The target is the co-chaperonin GroES of Neisseria meningitidis serogroup A / serotype 4A, with the sequence: MTIRPLHDRVVVKRLEAEEKTASGIVLPGAAAEKPDMGEVIAVGAGKIGKDGARRPLDVKVGDKIIFGKYSGQTVKADGEELLVMREEDIFGIVEK

The starting binder is a nanobody of 119 residues: QVQLVESGGGLVQAGGSLRLSCAASGITSNNYTMGWYRQAPGKERELVAGILLDIGYPYYADSVKGRFTISRDNAKNTVYLQMNSLKPEDTAVYYCAARGLRPGAERYWGQGTQVTVSS

The site on GroES combines strands and loops. It offers a hydrophobic patch around I41 and V61, the acidic E39 beside it, and two loops bearing further acids, one running from L15 to E18 and the other turning through D78 and G79 toward E80. Residues are numbered sequentially along each chain, not by an antibody scheme. Nothing here has been measured: all structures and effects on binding are a model's predictions.

In the starting complex, the nanobody's CDR2 lays Y57 and Y59 on the hydrophobic patch, helped by framework residue L47, and brings L52, D54 and I55 up to target E80. CDR3 follows the L15 loop with L101 and P103, and points R99 and R107 at target E39. Each design is made from the running best and compared with it, beginning with this nanobody.

R99P, in CDR3, is predicted to impair binding severely. The arginine forms a salt bridge with target E39, and with proline in its place the model finds no reliable way to seat the nanobody. Proline has no charge and also restricts the backbone, so either the lost ion pair or a reshaped loop could be responsible.

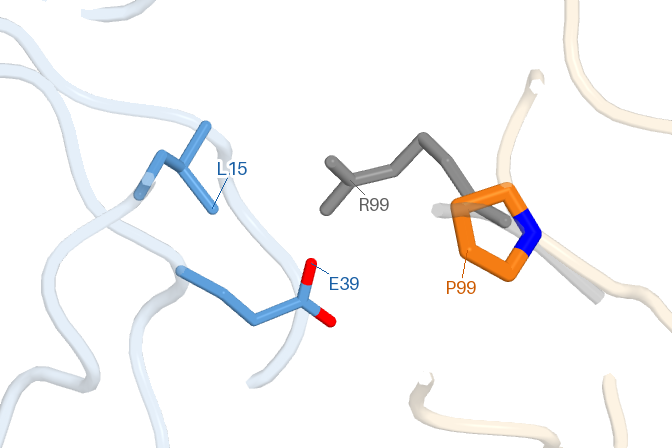
R99P overlaid on the earlier pose near target L15 and E39, with the old side chain in gray, the new one in orange and target residues in blue. Only one of the repeated predictions is pictured each time, with dashes for its possible hydrogen bonds; the text counts only contacts that most of the models share.

With Y59W, in CDR2, the modelled interface deteriorates sharply. The tyrosine rests against target I41 and V61 while hydrogen bonding to E39, which suits a spot where nonpolar surface meets a charge. Tryptophan is aromatic too, but it is bulkier and lacks the hydroxyl, which may be why no well-defined complex emerges.

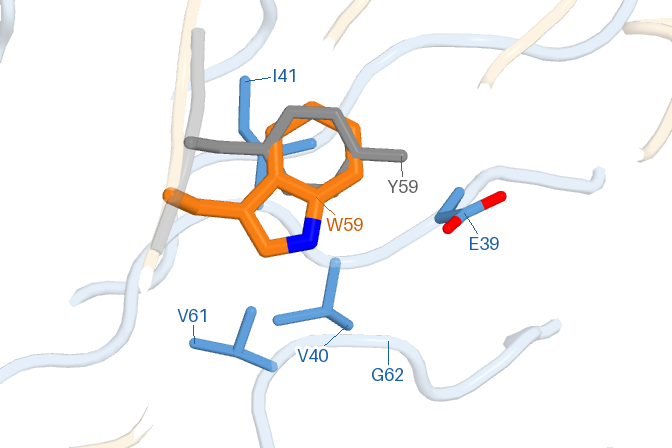
Y59W beside target E39, V40, I41, V61 and G62.

The design combining Y59F, R99P and L101K is predicted to bind much more weakly. Phenylalanine cannot make the hydrogen bond to target E39, proline cannot make the salt bridge, and lysine puts a positive charge where leucine lies against target K13 and L15. The binding mode becomes uncertain, but since R99P is very damaging alone, the cost of the other mutations cannot be read from this design.

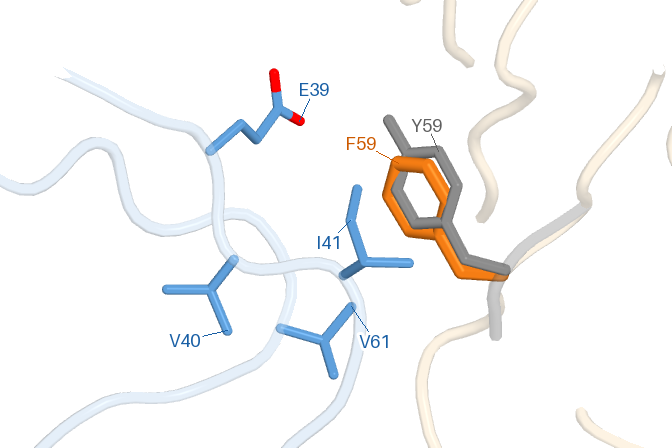
Y59F with target E39, V40, I41 and V61.

D54Y, in CDR2, is predicted to impair binding greatly. The aspartate sits close to target E80, so a neutral replacement might be expected to relieve repulsion between like charges. Instead the nanobody loses its defined position on the target, a result the starting contacts do not explain.

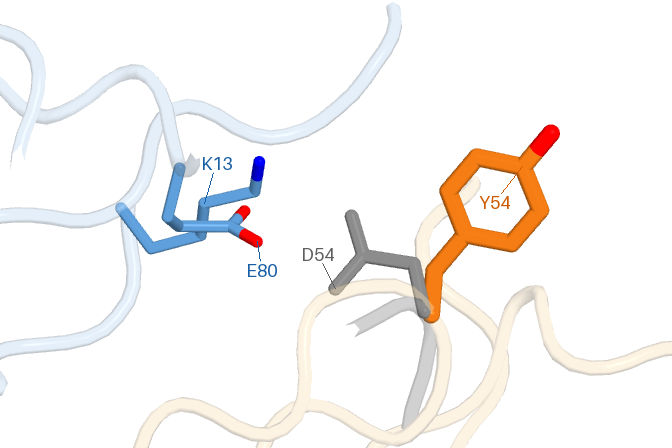
D54Y superimposed on the earlier pose, near target K13 and E80.

D54R reverses the charge at the same position, and the modelled interface deteriorates badly. Arginine could in principle pair with target E80, yet no dependable complex is found. Target K13 is also nearby, so the surroundings are of mixed charge, and a single unfavorable pair may be a poor guide to what belongs here.

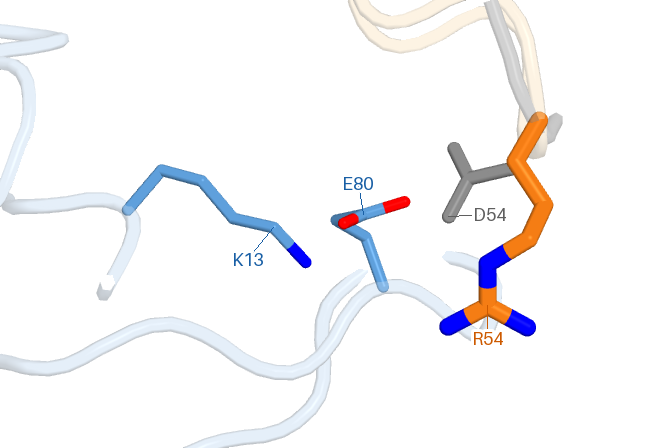
D54R placed on the earlier pose, with target K13 and E80.

Together, Y59L, L101F and P103L are predicted to weaken binding drastically. Leucine at 59 has no hydroxyl for target E39, and phenylalanine at 101 needs more room beside K13 and L15. Binder P103 normally lies along target L15, E16 and A17, with its backbone hydrogen bonded to K64, and leucine would loosen that rigid segment. No clear arrangement survives, suggesting that hydrophobicity alone is not enough at one or more of these positions.

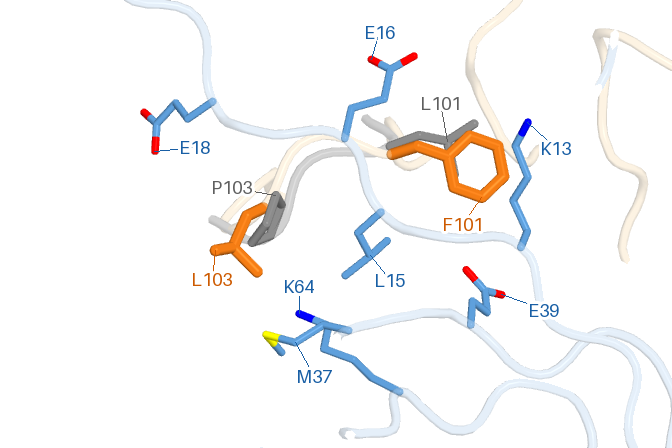
P103L and L101F among target K13, L15, E16, E18, M37, E39 and K64.

D54S and G56D in CDR2, with G104N in CDR3, make the modelled interface much poorer. Serine removes the charge near target E80, while neither glycine has a steady contact to lose, so the contacts do not account for the model's failure to place this design firmly. Glycine permits backbone turns that other residues resist, and a change in loop shape is one possibility.

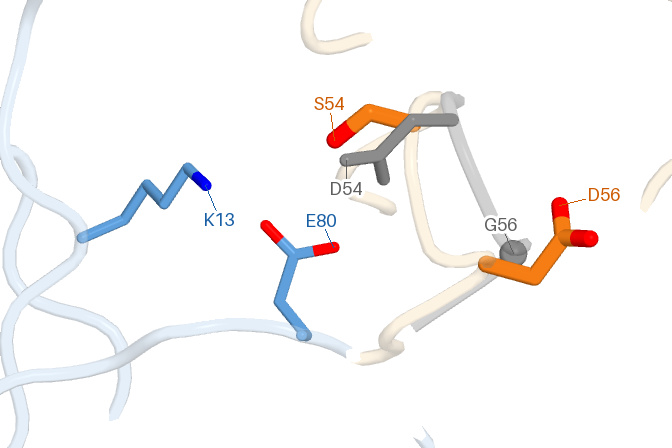
D54S and G56D overlaid on the earlier pose, near target K13 and E80.

The CDR3 mutations R102K, G104K and R107H are predicted to impair binding, though less severely. Binder K102 settles against target E16, which the arginine only brushes, and K104 finds no lasting partner. H107 gives up the arginine's salt bridge to target E39. Elsewhere, binder D54 gains a salt bridge to K13 and contact with E80, binder P103 reaches E18, and binder L52 leaves E80. The lost pairing with E39 is a plausible cause of the decline, although it is not tested alone.

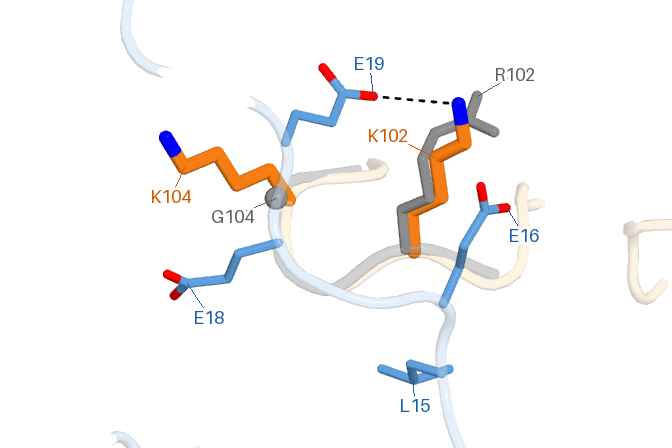
R102K and G104K with target L15, E16, E18 and E19.

With L101Y, the nanobody is predicted to bind far more weakly. The leucine fits against target K13 and L15 while its backbone hydrogen bonds to the backbone of E16. The tyrosine variant has no settled placement, perhaps because a long, rigid ring cannot fit there while the main chains stay close enough to bond.

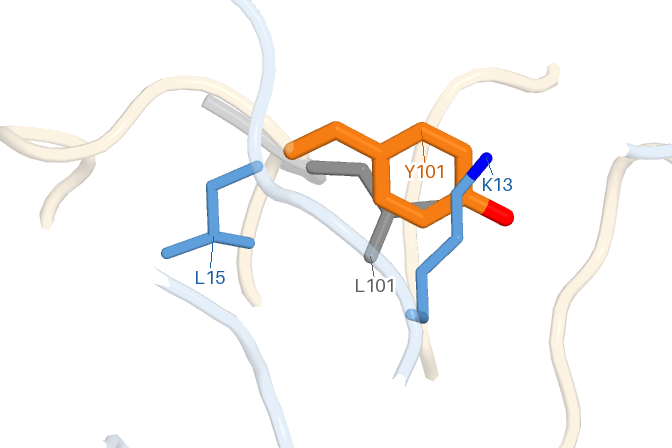
L101Y beside target K13 and L15.

With R102S, the nanobody is predicted to bind more tightly. The long CDR3 arginine only grazes target L15, E16 and E18, forming no salt bridge despite the acids around it, whereas serine sits against E18. A small polar side chain may simply be easier to accommodate along this loop. This design becomes the running best, and S102 is carried forward.

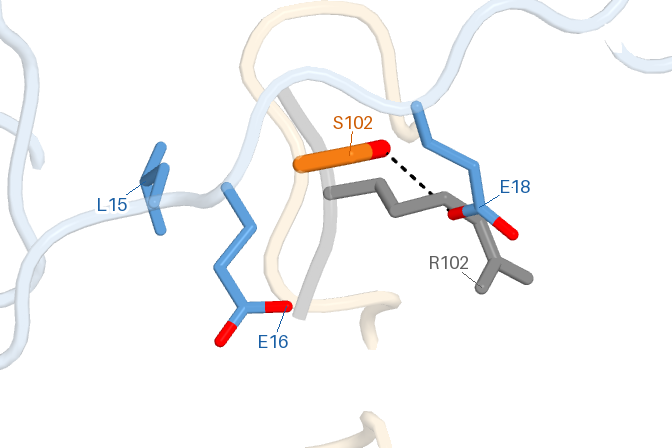
R102S beside target L15, E16 and E18.

When D54Y, I55R and G100R are added, the modelled interface improves. Binder Y54 lies against target E80 without the aspartate's like charge. R55 keeps the isoleucine's contacts with target G79 and E80 and adds a hydrogen bond to the backbone of D78. In CDR3, R100 forms a salt bridge to target E18 where glycine has no steady contact, and elsewhere binder P58 now meets target T2.

Both arginines suit the acidic loops they face, but the credit cannot be divided among the mutations. D54Y alone is strongly unfavorable in the starting nanobody, so its effect appears to depend on the surrounding sequence. All three mutations join S102 in the new running best.

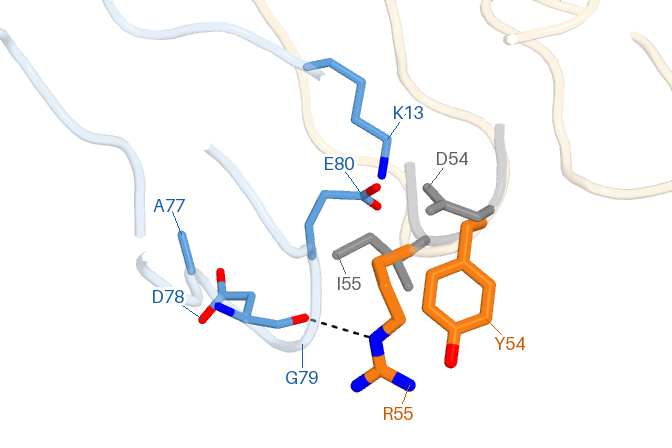
I55R and D54Y with target K13, A77, D78, G79 and E80.

L52K, Y54H and R99N are together predicted to impair binding severely. Binder L52 nestles among target K13, I41 and E80, where lysine would bring a charge up to both a hydrophobic side chain and another lysine. Histidine offers E80 a smaller ring. Asparagine at 99 removes a like charge near target K64 but also forfeits the salt bridge to E39. Any of these losses could explain why no convincing complex forms.

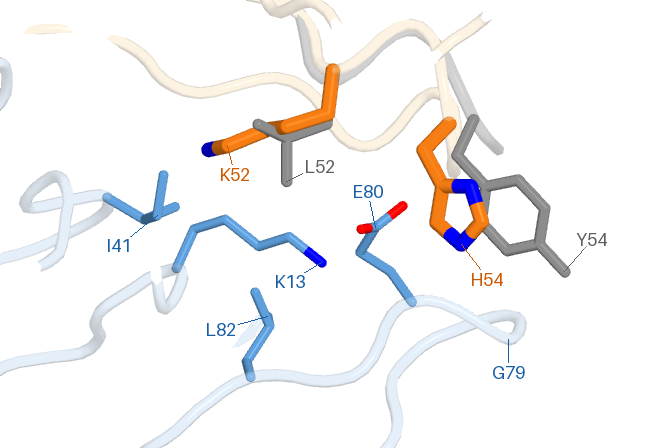
L52K and Y54H set on the earlier pose, with target K13, I41, G79, E80 and L82.

L101Y, now made in the running best, causes the modelled interface to deteriorate sharply. As before, leucine's fit against target K13 and L15 and its backbone bond to E16 give way to an unresolved binding mode. The same result in two backgrounds suggests a local constraint on shape that the new neighbors, R100 and S102, do not relax.

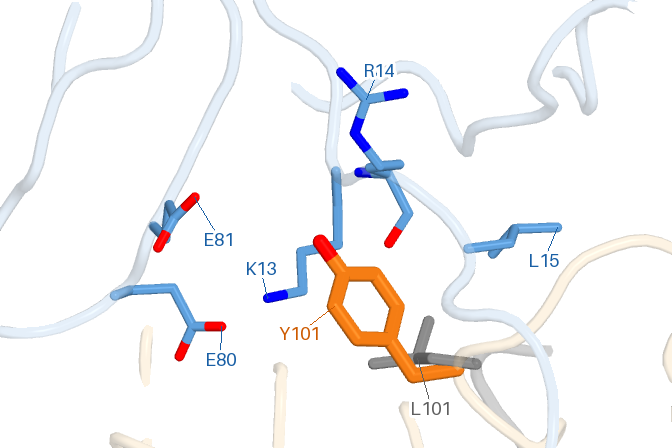
L101Y overlaid on the earlier pose, near target K13, R14, L15, E80 and E81.

A design carrying L52T, Y57D and E106Y is predicted to bind much more weakly. Binder Y57 spreads across target T2, I41, A77, E80 and L82 and hydrogen bonds to the backbone of I3. Aspartate would abandon most of that surface and put an acid near E80, while threonine shortens the neighboring side chain at 52. The model cannot place the variant reliably. Because binder E106 has no steady contact, the CDR2 mutations are the likelier causes.

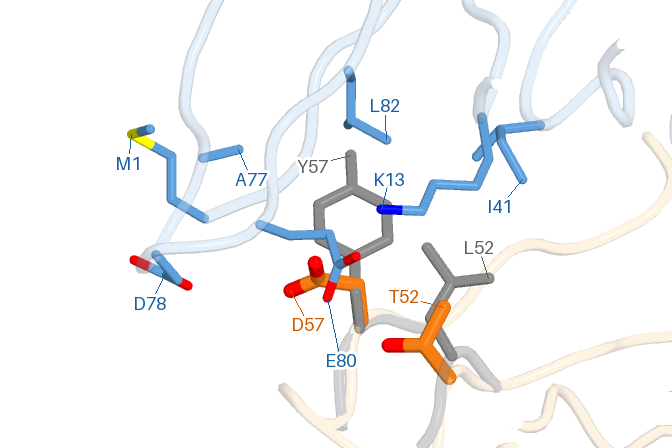
Y57D and L52T on the earlier pose, with target M1, K13, I41, A77, D78, E80 and L82.

With R55Q, Y59H and L101K, the modelled interface deteriorates greatly. Glutamine shortens the side chain that reaches the backbone of target D78, histidine may not span the distance from V61 to E39 as tyrosine does, and lysine at 101 would lie beside target K13. With no trustworthy structure for the variant, these remain inferences from the running best.

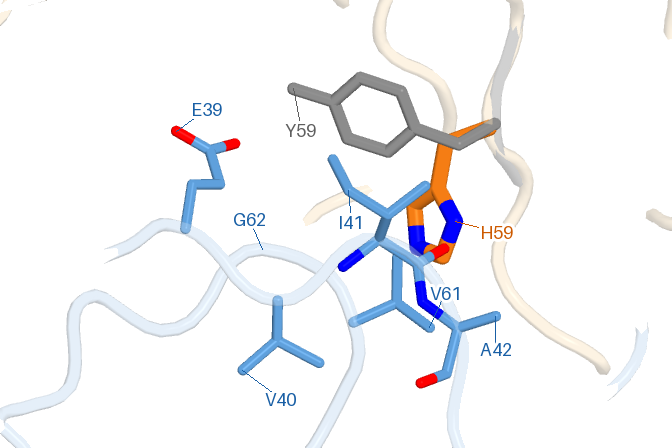
Y59H superimposed on the earlier pose, among target E39, V40, I41, A42, V61 and G62.

The combination of T33N, L52K and Y54E is predicted to impair binding heavily. Binder T33, in CDR1, only skims target E39, but the other mutations replace uncharged packing with a lysine near target K13 and a glutamate near E80. The nanobody's position becomes uncertain. Both designs containing L52K fare badly, which casts suspicion on it without isolating its effect.

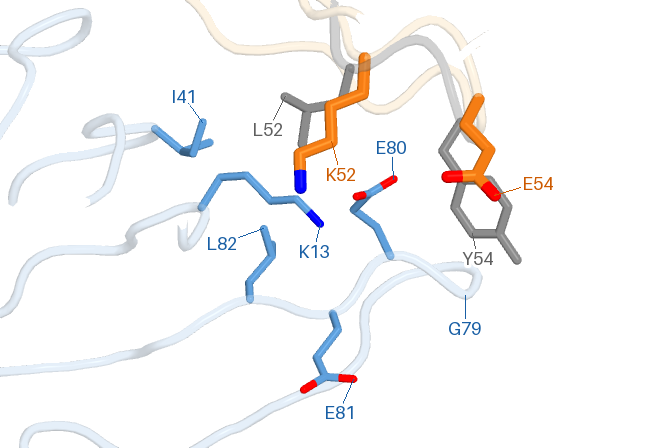
L52K and Y54E placed on the earlier pose, with target K13, I41, G79, E80, E81 and L82.

R55L, Y59V and S102R yield a nanobody predicted to bind far more weakly. The leucine side chain cannot hydrogen bond to target D78, valine lacks the ring and hydroxyl that serve I41, V61 and E39, and arginine at 102 undoes an earlier gain beside E18. No clear complex results, as in each earlier design that replaces Y59.

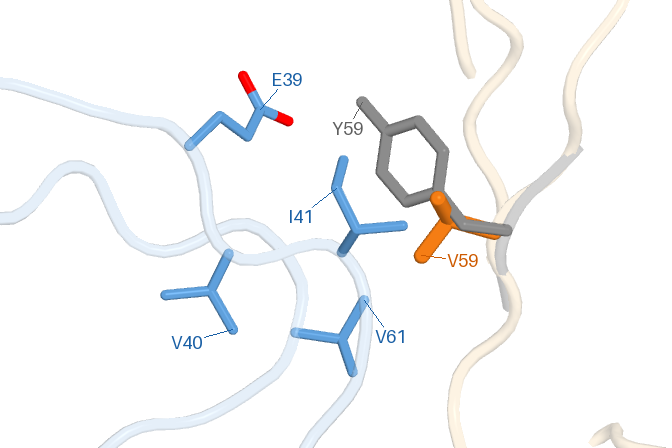
Y59V overlaid on the earlier pose, near target E39, V40, I41 and V61.

Under T33M, Y54N and R100K, the modelled interface deteriorates steeply. Methionine adds bulk near target E39, asparagine removes the ring lying on E80, and lysine keeps the charge facing E18 but has less reach and hydrogen-bonding capacity than arginine. The variant has no well-defined binding mode, and the contacts do not show which mutation matters most.

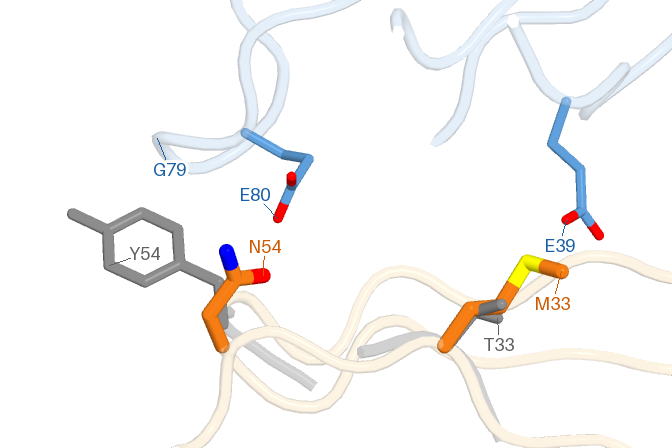
T33M and Y54N set on the earlier pose, with target E39, G79 and E80.

Y54D, R55I and S102R restore three starting residues and are predicted to impair binding greatly. The nanobody still takes up a defined position, but D54 again faces the like charge of target E80, I55 touches D78, G79 and E80 without the hydrogen bond, and R102 makes only glancing contact with L15 and E16. G100R is the sole mutation left, so it cannot sustain the predicted gain by itself.

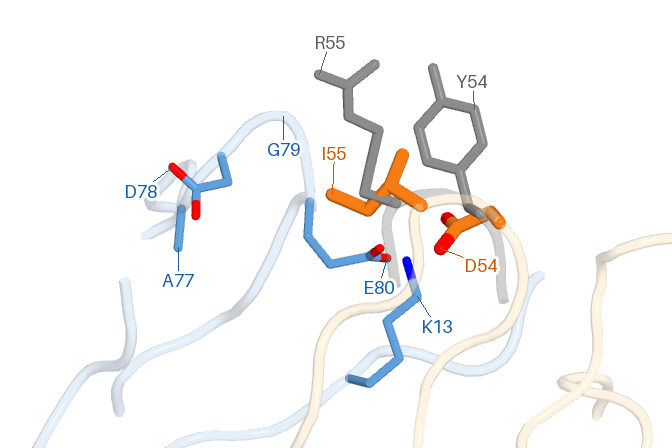
R55I and Y54D with target K13, A77, D78, G79 and E80.

The best design overall carries D54Y, I55R, G100R and R102S. It is predicted to bind much more tightly than the starting nanobody, although confidence in its modelled interface is only moderate. Its sequence is: QVQLVESGGGLVQAGGSLRLSCAASGITSNNYTMGWYRQAPGKERELVAGILLYRGYPYYADSVKGRFTISRDNAKNTVYLQMNSLKPEDTAVYYCAARRLSPGAERYWGQGTQVTVSS

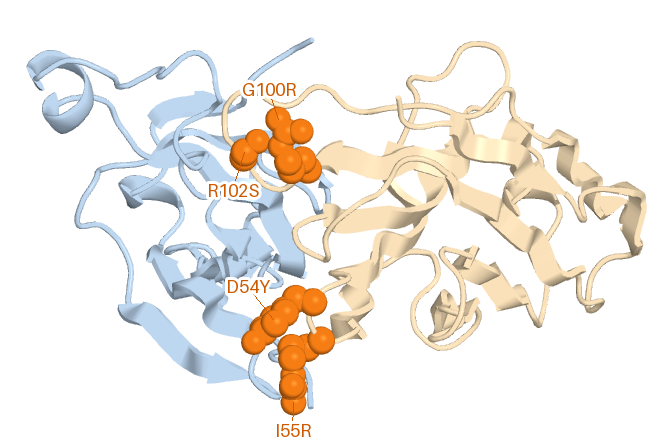
The whole final complex, with GroES in pale blue, the nanobody in pale orange and the side chains that differ from the start as orange spheres.

Against this face of GroES, the predictions favor a binder that covers the hydrophobic patch and satisfies the acid beside it. Binder L47, L52, Y57 and Y59 supply the cover, with the tyrosines also hydrogen bonding to the target's I3 backbone and to E39, while R99 and R107 pair with E39. Binder L101 and P103 hold CDR3 along the L15 loop through close packing and backbone hydrogen bonds. Single mutations support tyrosine at 59, arginine at 99 and leucine at 101 most directly; the case for the others rests on contacts and combined mutations.

At the rim, the predictions favor a small serine at 102 and, as a set, tyrosine at 54 with arginines at 55 and 100, facing target E80, D78 and E18 respectively. They disfavor larger aromatics at 59 or 101, proline at 99, and tyrosine or arginine introduced alone at 54. With less certainty, they also argue against giving up R107 or putting charged side chains at the packing positions 52, 57 and 101.